Q: How does a nanobody grip a site where hydrophobic side chains lie between an aspartate and exposed backbone, both needing polar partners? The target is a dinitrogenase iron-molybdenum cofactor biosynthesis protein from Bacillota.

Target: MRIAVAVDGEIIAAHFGRCEKYLIYDIECSNIISKKVIPNPGHTPGFLPQFLHDMGVNCLIAGGMGIRAQELFSRRGIDVVLGANGPADRAVDNFIKGKLKPGVYENTCSRGEDHDCSHHPGEKKK

Starting nanobody: QVQLQESGGGLVQAGGSLRLSCAKSGRTLNIFVMGWFRQAPGKEREFVAAIMWHVGSTNYADSVKGRFTILRDKGMNTAYLQMNSLEPEDTAVYYCAASRSVTFSESDFAFWGQGTQVTVSS

Predicted structure:
């Protein structure tokens, strides 16, 4: 199977689409057999789910993701783990071992604090 | 919501074998763990086995290690419990369960089947 992790450096990025790169892990028999680096190809939310799907990604690990992006990943059959943080290698090892506890996250409006949707519940970066 | 349907329960003699099936349907996205629990009359429900859906790593209760095997078929959206060397104390209602957390923690199982009876006679 293939897992993508949205990262800045080797640390899980706060938002799946605003990361520097994706780490791509190939896993067989509960072992990491390959690790690749793929630069983030762009910022268009609709492009990333299709791009990862065409690479054969089965699961994405990230800090956060907006509702529209979650729907696009769902339509492509890509499972998502949100609320993850810290080193990507640790998160993947914990995923394999069944020890990856989801963190708390909130959906965002895909923008910074000057676009805080205070009249829309639950929109906040973590 | 995800729906879980067990099948394969029944009556079997001690030392015999049974294979339970649990098909998931409906909203099956982000189901990372499937497992089996059982409840004998007058007892608390107890963990039996679980499998990480994507990677296939497993966890077993000590009482069933070496006798039971949990399996999954991703194409069929189905988990299986192969039960060998059955003993009368294995008599229980067996429940399929599922989790959207990437943990084997028993408290994280949020979705449950209706249960299937397994009866082991001496």

A: Each variant offers a clue, though all structures and binding changes here are computed predictions, not measurements. Numbering is sequential along each chain, with no antibody scheme.

Q: Would one anticipate weaker predicted binding with arginine in place of Met52 and lysine in place of Ser57, both in the binder's CDR2?

A: Yes, much weaker binding is predicted. Met52 rests against target Gly98, and Ser57 hydrogen-bonds to the backbone of target Ile96. The variant has no reliable pose. Two long cations may suit this lysine-bordered patch poorly.

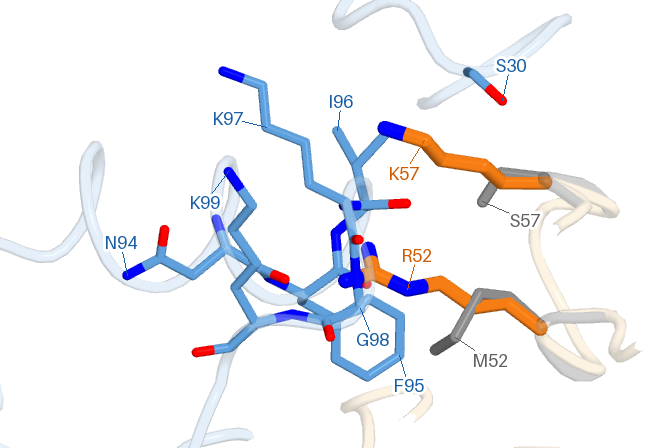
Arginine in place of Met52 and lysine in place of Ser57, overlaid on the earlier pose, with old side chains gray, new ones orange and target residues, including Ile96 and Gly98, blue. These views use one predicted model apiece and draw its polar contacts as dashes; the text counts only contacts that most of the models share.

Q: Is threonine in place of Ser57, with serine in place of CDR3's Ala110, a gain or a loss?

A: A large predicted gain, making this the running best. Thr57 keeps the bond to target Ile96 and adds one to target Ser30, while binder Leu29 and Val55 gain packing. Position 110 makes no steady contact either way, so threonine is the likelier cause, though no variant isolates it.

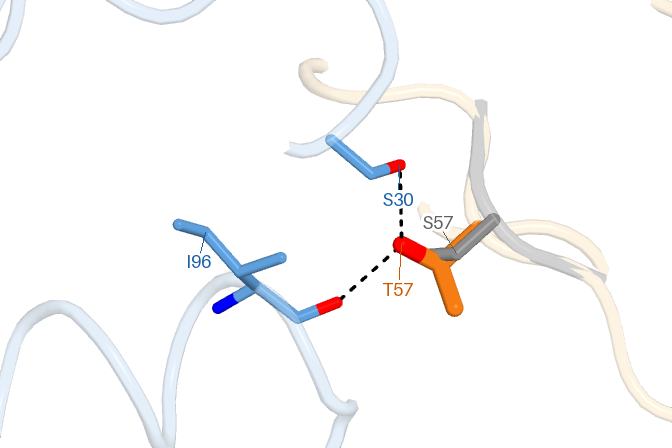
Threonine in place of Ser57, with target Ser30 and Ile96.

Q: Does phenylalanine in place of Leu29, in CDR1, favor binding or disfavor it?

A: It favors predicted binding and is carried forward. Leucine lies against target Ser74, Gly77 and Asp79, whereas the ring only grazes Ser74 and Asp79 in a shifted pose. These contacts don't explain the gain.

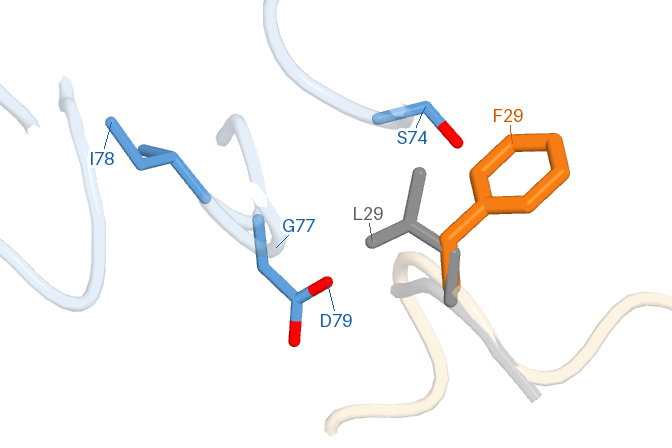
Phenylalanine in place of Leu29, with target Ser74, Gly77 and Asp79.

Q: Does phenylalanine in place of Val102, in CDR3, do anything to binding at all?

A: Yes, it greatly weakens predicted binding. Valine nestles against target Phe95 and Leu100 while its backbone pairs with those of Lys99 and Leu100. The variant cannot be placed confidently; perhaps the ring is too bulky for that close approach.

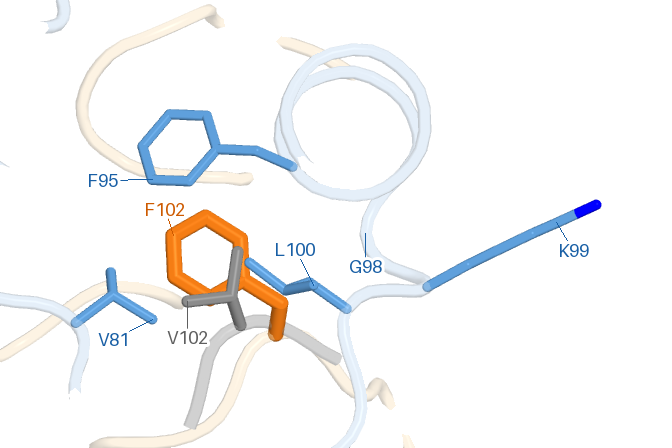
Phenylalanine in place of Val102, overlaid on the earlier pose, with target Phe95, Lys99 and Leu100.

Q: Would poorer binding be expected with leucine in place of Phe32 and tyrosine in place of Phe104?

A: Yes, far poorer binding is expected, with no dependable pose. CDR1's Phe32 covers target Cys59, Asp79, Val80, Val81 and Phe95, and CDR3's Phe104 pairs backbones with target Gly98. This pair alone cannot tell us which mutation matters.

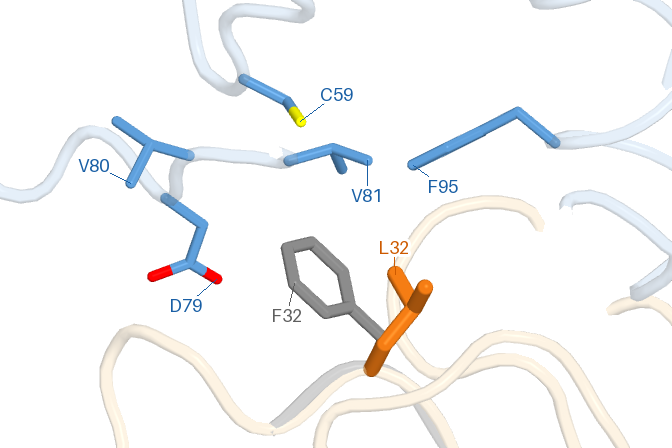
Leucine in place of Phe32, overlaid on the earlier pose, with target Cys59, Val81 and Phe95.

Q: Is arginine in place of Met52, with leucine in place of Val102, a gain or a loss?

A: A large computed loss. Arg52 bonds to target Lys97's backbone, and Leu102 still touches target Phe95 and Leu100. But the pose shifts, and both valine's backbone pairing and binder Thr57's hydrogen bonds disappear. The new bond apparently cannot repay those losses.

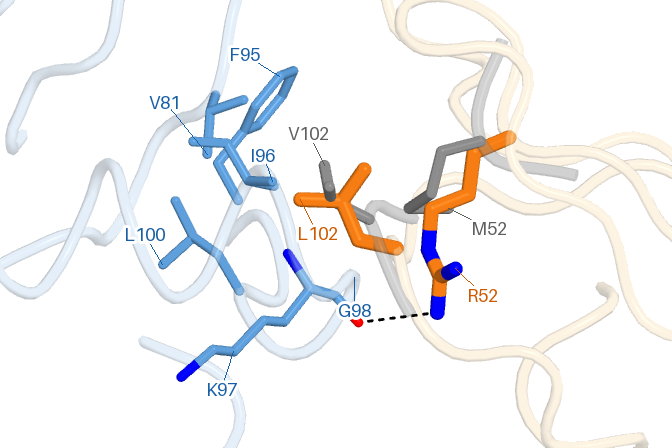
Arginine in place of Met52 and leucine in place of Val102, with target Phe95, Lys97 and Leu100.

Q: Does leucine in place of Phe32, on its own, favor binding or disfavor it?

A: It strongly disfavors modelled binding and leaves the pose uncertain. Leucine is hydrophobic too, but probably cannot span the target surface from Cys59 to Phe95 as a broad, flat ring does.

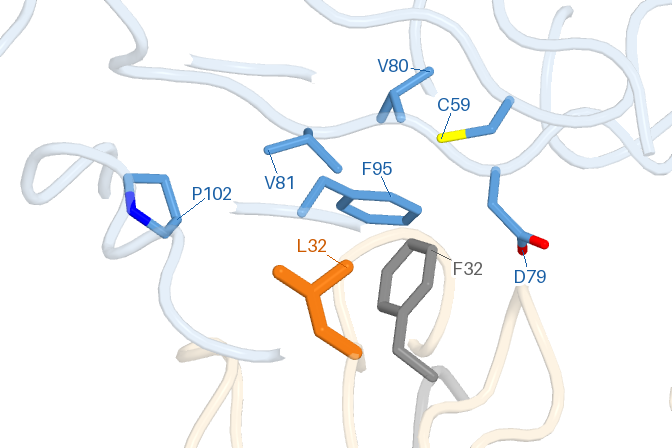
Leucine in place of Phe32, with target Cys59, Asp79, Val81 and Phe95.

Q: Does methionine in place of Asn30, with asparagine in place of Val55, affect binding at all?

A: Yes, predicted binding falls sharply, and no clear pose emerges. CDR1's Asn30 hydrogen-bonds to target Val80's backbone, while CDR2's Val55 sits against target Met1, Phe95 and Ile96. Either mutation could hurt: one removes a hydrogen-bonding amide, and the other brings one to a greasy patch.

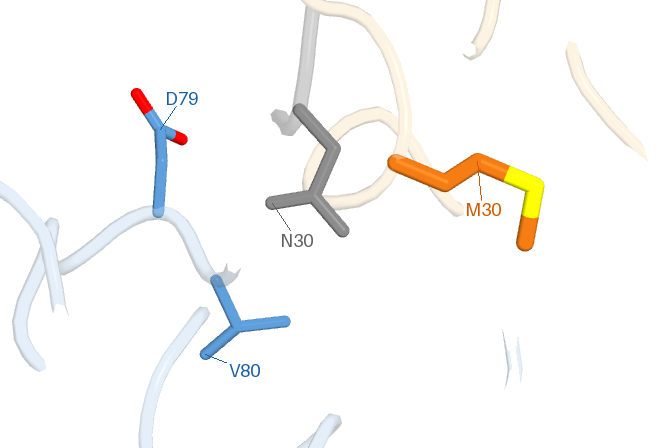
Methionine in place of Asn30, with target Asp79 and Val80.

Q: Would one anticipate weaker modelled binding with phenylalanine in place of Val55 and tyrosine in place of Thr103?

A: Yes, far weaker binding is predicted, without a trustworthy pose. Val55 fits beside target Phe95 and Ile96, and CDR3's Thr103 leans on target Lys101. A large ring may crowd either spot.

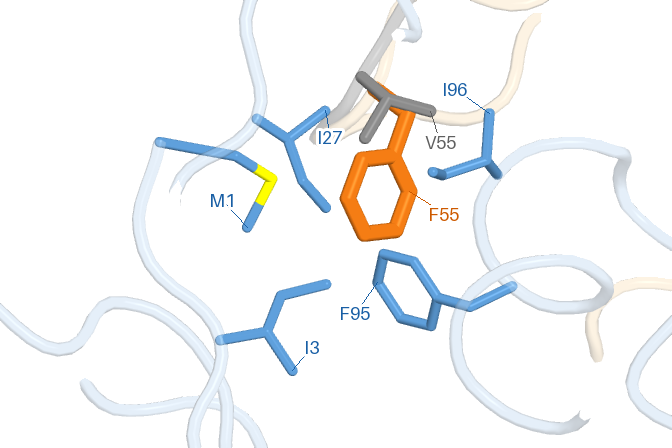
Phenylalanine in place of Val55, overlaid on the earlier pose, with target Met1, Phe95 and Ile96.

Q: Is histidine in place of Thr57 a gain or a loss, in your view?

A: A large predicted loss. The pose moves, and histidine lies against target Lys97 without threonine's bonds to target Ser30 and Ile96. A short hydroxyl side chain seems better shaped to reach those partners.

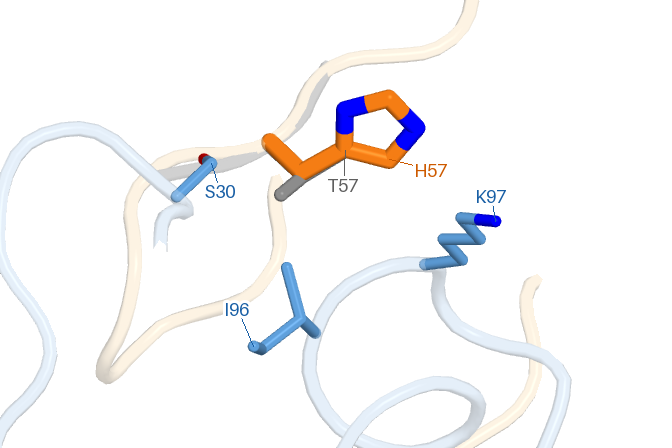
Histidine in place of Thr57, with target Ser30, Ile96 and Lys97.

Q: Does leucine in place of Asn30, with asparagine in place of Ile31, favor binding or disfavor it?

A: It heavily disfavors computed binding, and the pose is unresolved. Ile31 only brushes target Asp79, whereas Asn30 makes a side-chain bond to target Val80 that leucine cannot. Suspicion falls on position 30, though the mutations come together.

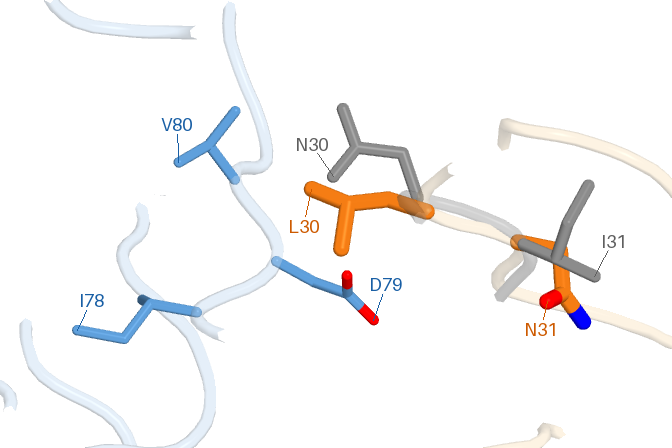
Leucine in place of Asn30 and asparagine in place of Ile31, overlaid on the earlier pose, with target Asp79 and Val80.

Q: Does threonine in place of Val102 do anything to binding?

A: Yes, it strengthens predicted binding and joins the running best. Threonine touches target Val81 and Phe95, and a hydrogen bond to Leu100's backbone replaces valine's backbone pairing. It plausibly fits because it keeps valine's compact, branched shape while offering a hydroxyl.

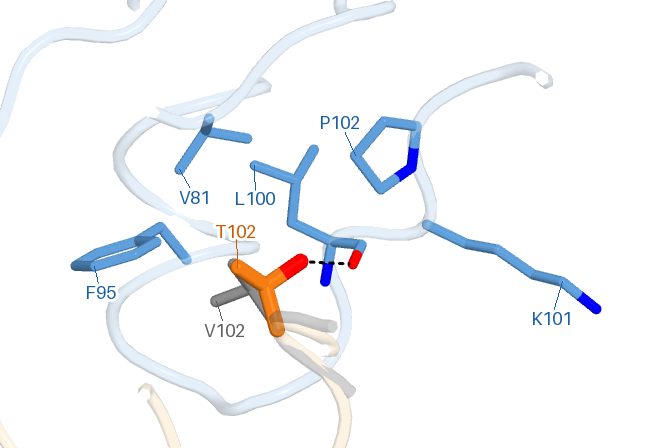
Threonine in place of Val102, with target Val81, Phe95 and Leu100.

Q: Would weaker binding be expected with serine in place of Phe29?

A: No, comparable binding is expected, and Phe29 stays. In the running best the ring now rests on target Ser74, Asp79 and Val80. Serine merely skims the first two, but binder Phe32 picks up contact with Val80, which may compensate.

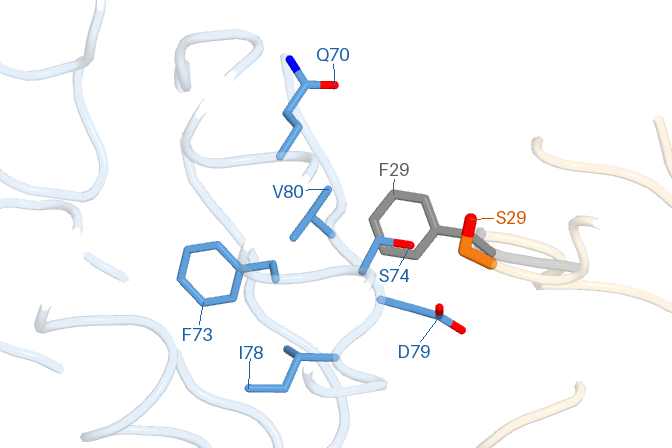
Serine in place of Phe29, with target Ser74, Asp79 and Val80.

Q: Is leucine in place of Phe29, with glycine in place of Asn30, a gain or a loss?

A: A large modelled loss. Leucine trades contact with target Val80 for Gly77. Glycine keeps the backbone bond to target Asp79 but loses asparagine's bond and packing with Val80, and may loosen the loop. Both mutations could contribute, since leucine also trails phenylalanine in their direct comparison.

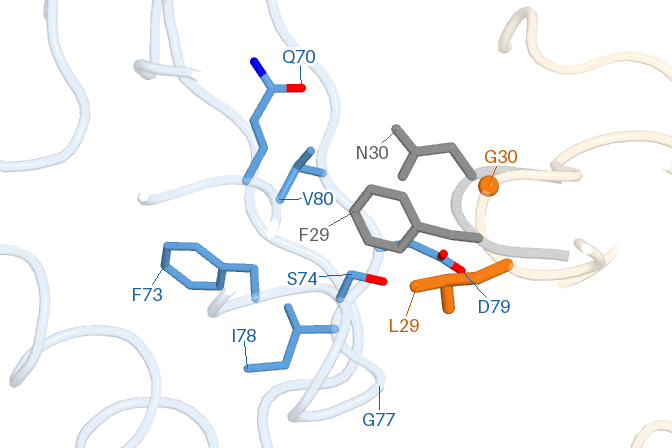
Leucine in place of Phe29 and glycine in place of Asn30, with target Gly77, Asp79 and Val80.

Q: Does leucine in place of CDR2's His54, with tryptophan in place of Thr102, favor binding or disfavor it?

A: It strongly disfavors predicted binding. Leucine still touches target Met1 and Asp79 but lacks histidine's hydrogen bond to that aspartate. Tryptophan keeps the bond to target Leu100 and reaches target Pro102, while binder Thr103 loses target Lys101. An unsatisfied carboxylate, excess bulk or both may be responsible.

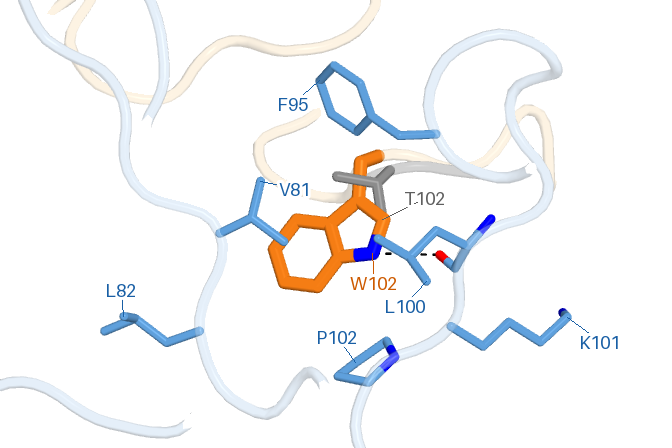
Tryptophan in place of Thr102, with target Val81, Phe95, Leu100 and Pro102.

Q: Which design is best overall?

A: The one carrying Phe29, Thr57, Thr102 and Ser110. It is predicted to bind far better than the start, with a confidently modelled interface.

Final nanobody: QVQLQESGGGLVQAGGSLRLSCAKSGRTFNIFVMGWFRQAPGKEREFVAAIMWHVGTTNYADSVKGRFTILRDKGMNTAYLQMNSLEPEDTAVYYCAASRSTTFSESDFSFWGQGTQVTVSS

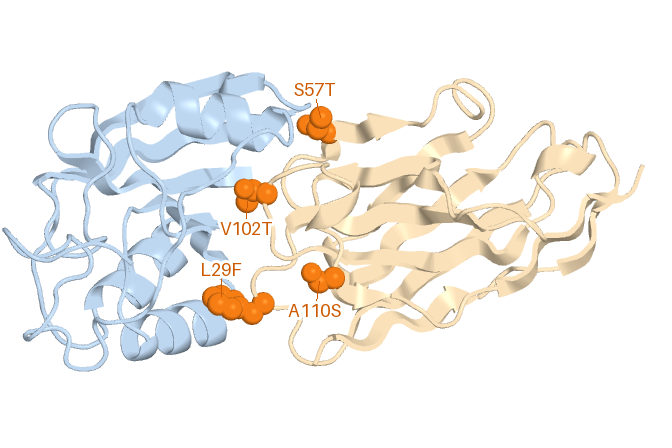
The final complex, target pale blue and binder pale orange, with side chains that differ from the start as orange spheres.

Q: What does this target want from a binder?

A: The predictions favor a hydrophobic center on target Phe95, with an aromatic ring at binder position 32, edged by compact hydrogen-bonding residues: threonine at 57 for target Ser30 and Ile96, and threonine at 102 for target Leu100's backbone. They also favor keeping binder Asn30 and His54 as polar partners for target Val80 and Asp79, and a small hydrophobic Val55, though that evidence comes from paired mutations. Position 29 accepts phenylalanine or serine. The things to avoid are leucine at 32, bulk at 57 or 102 and, less certainly, arginine at 52.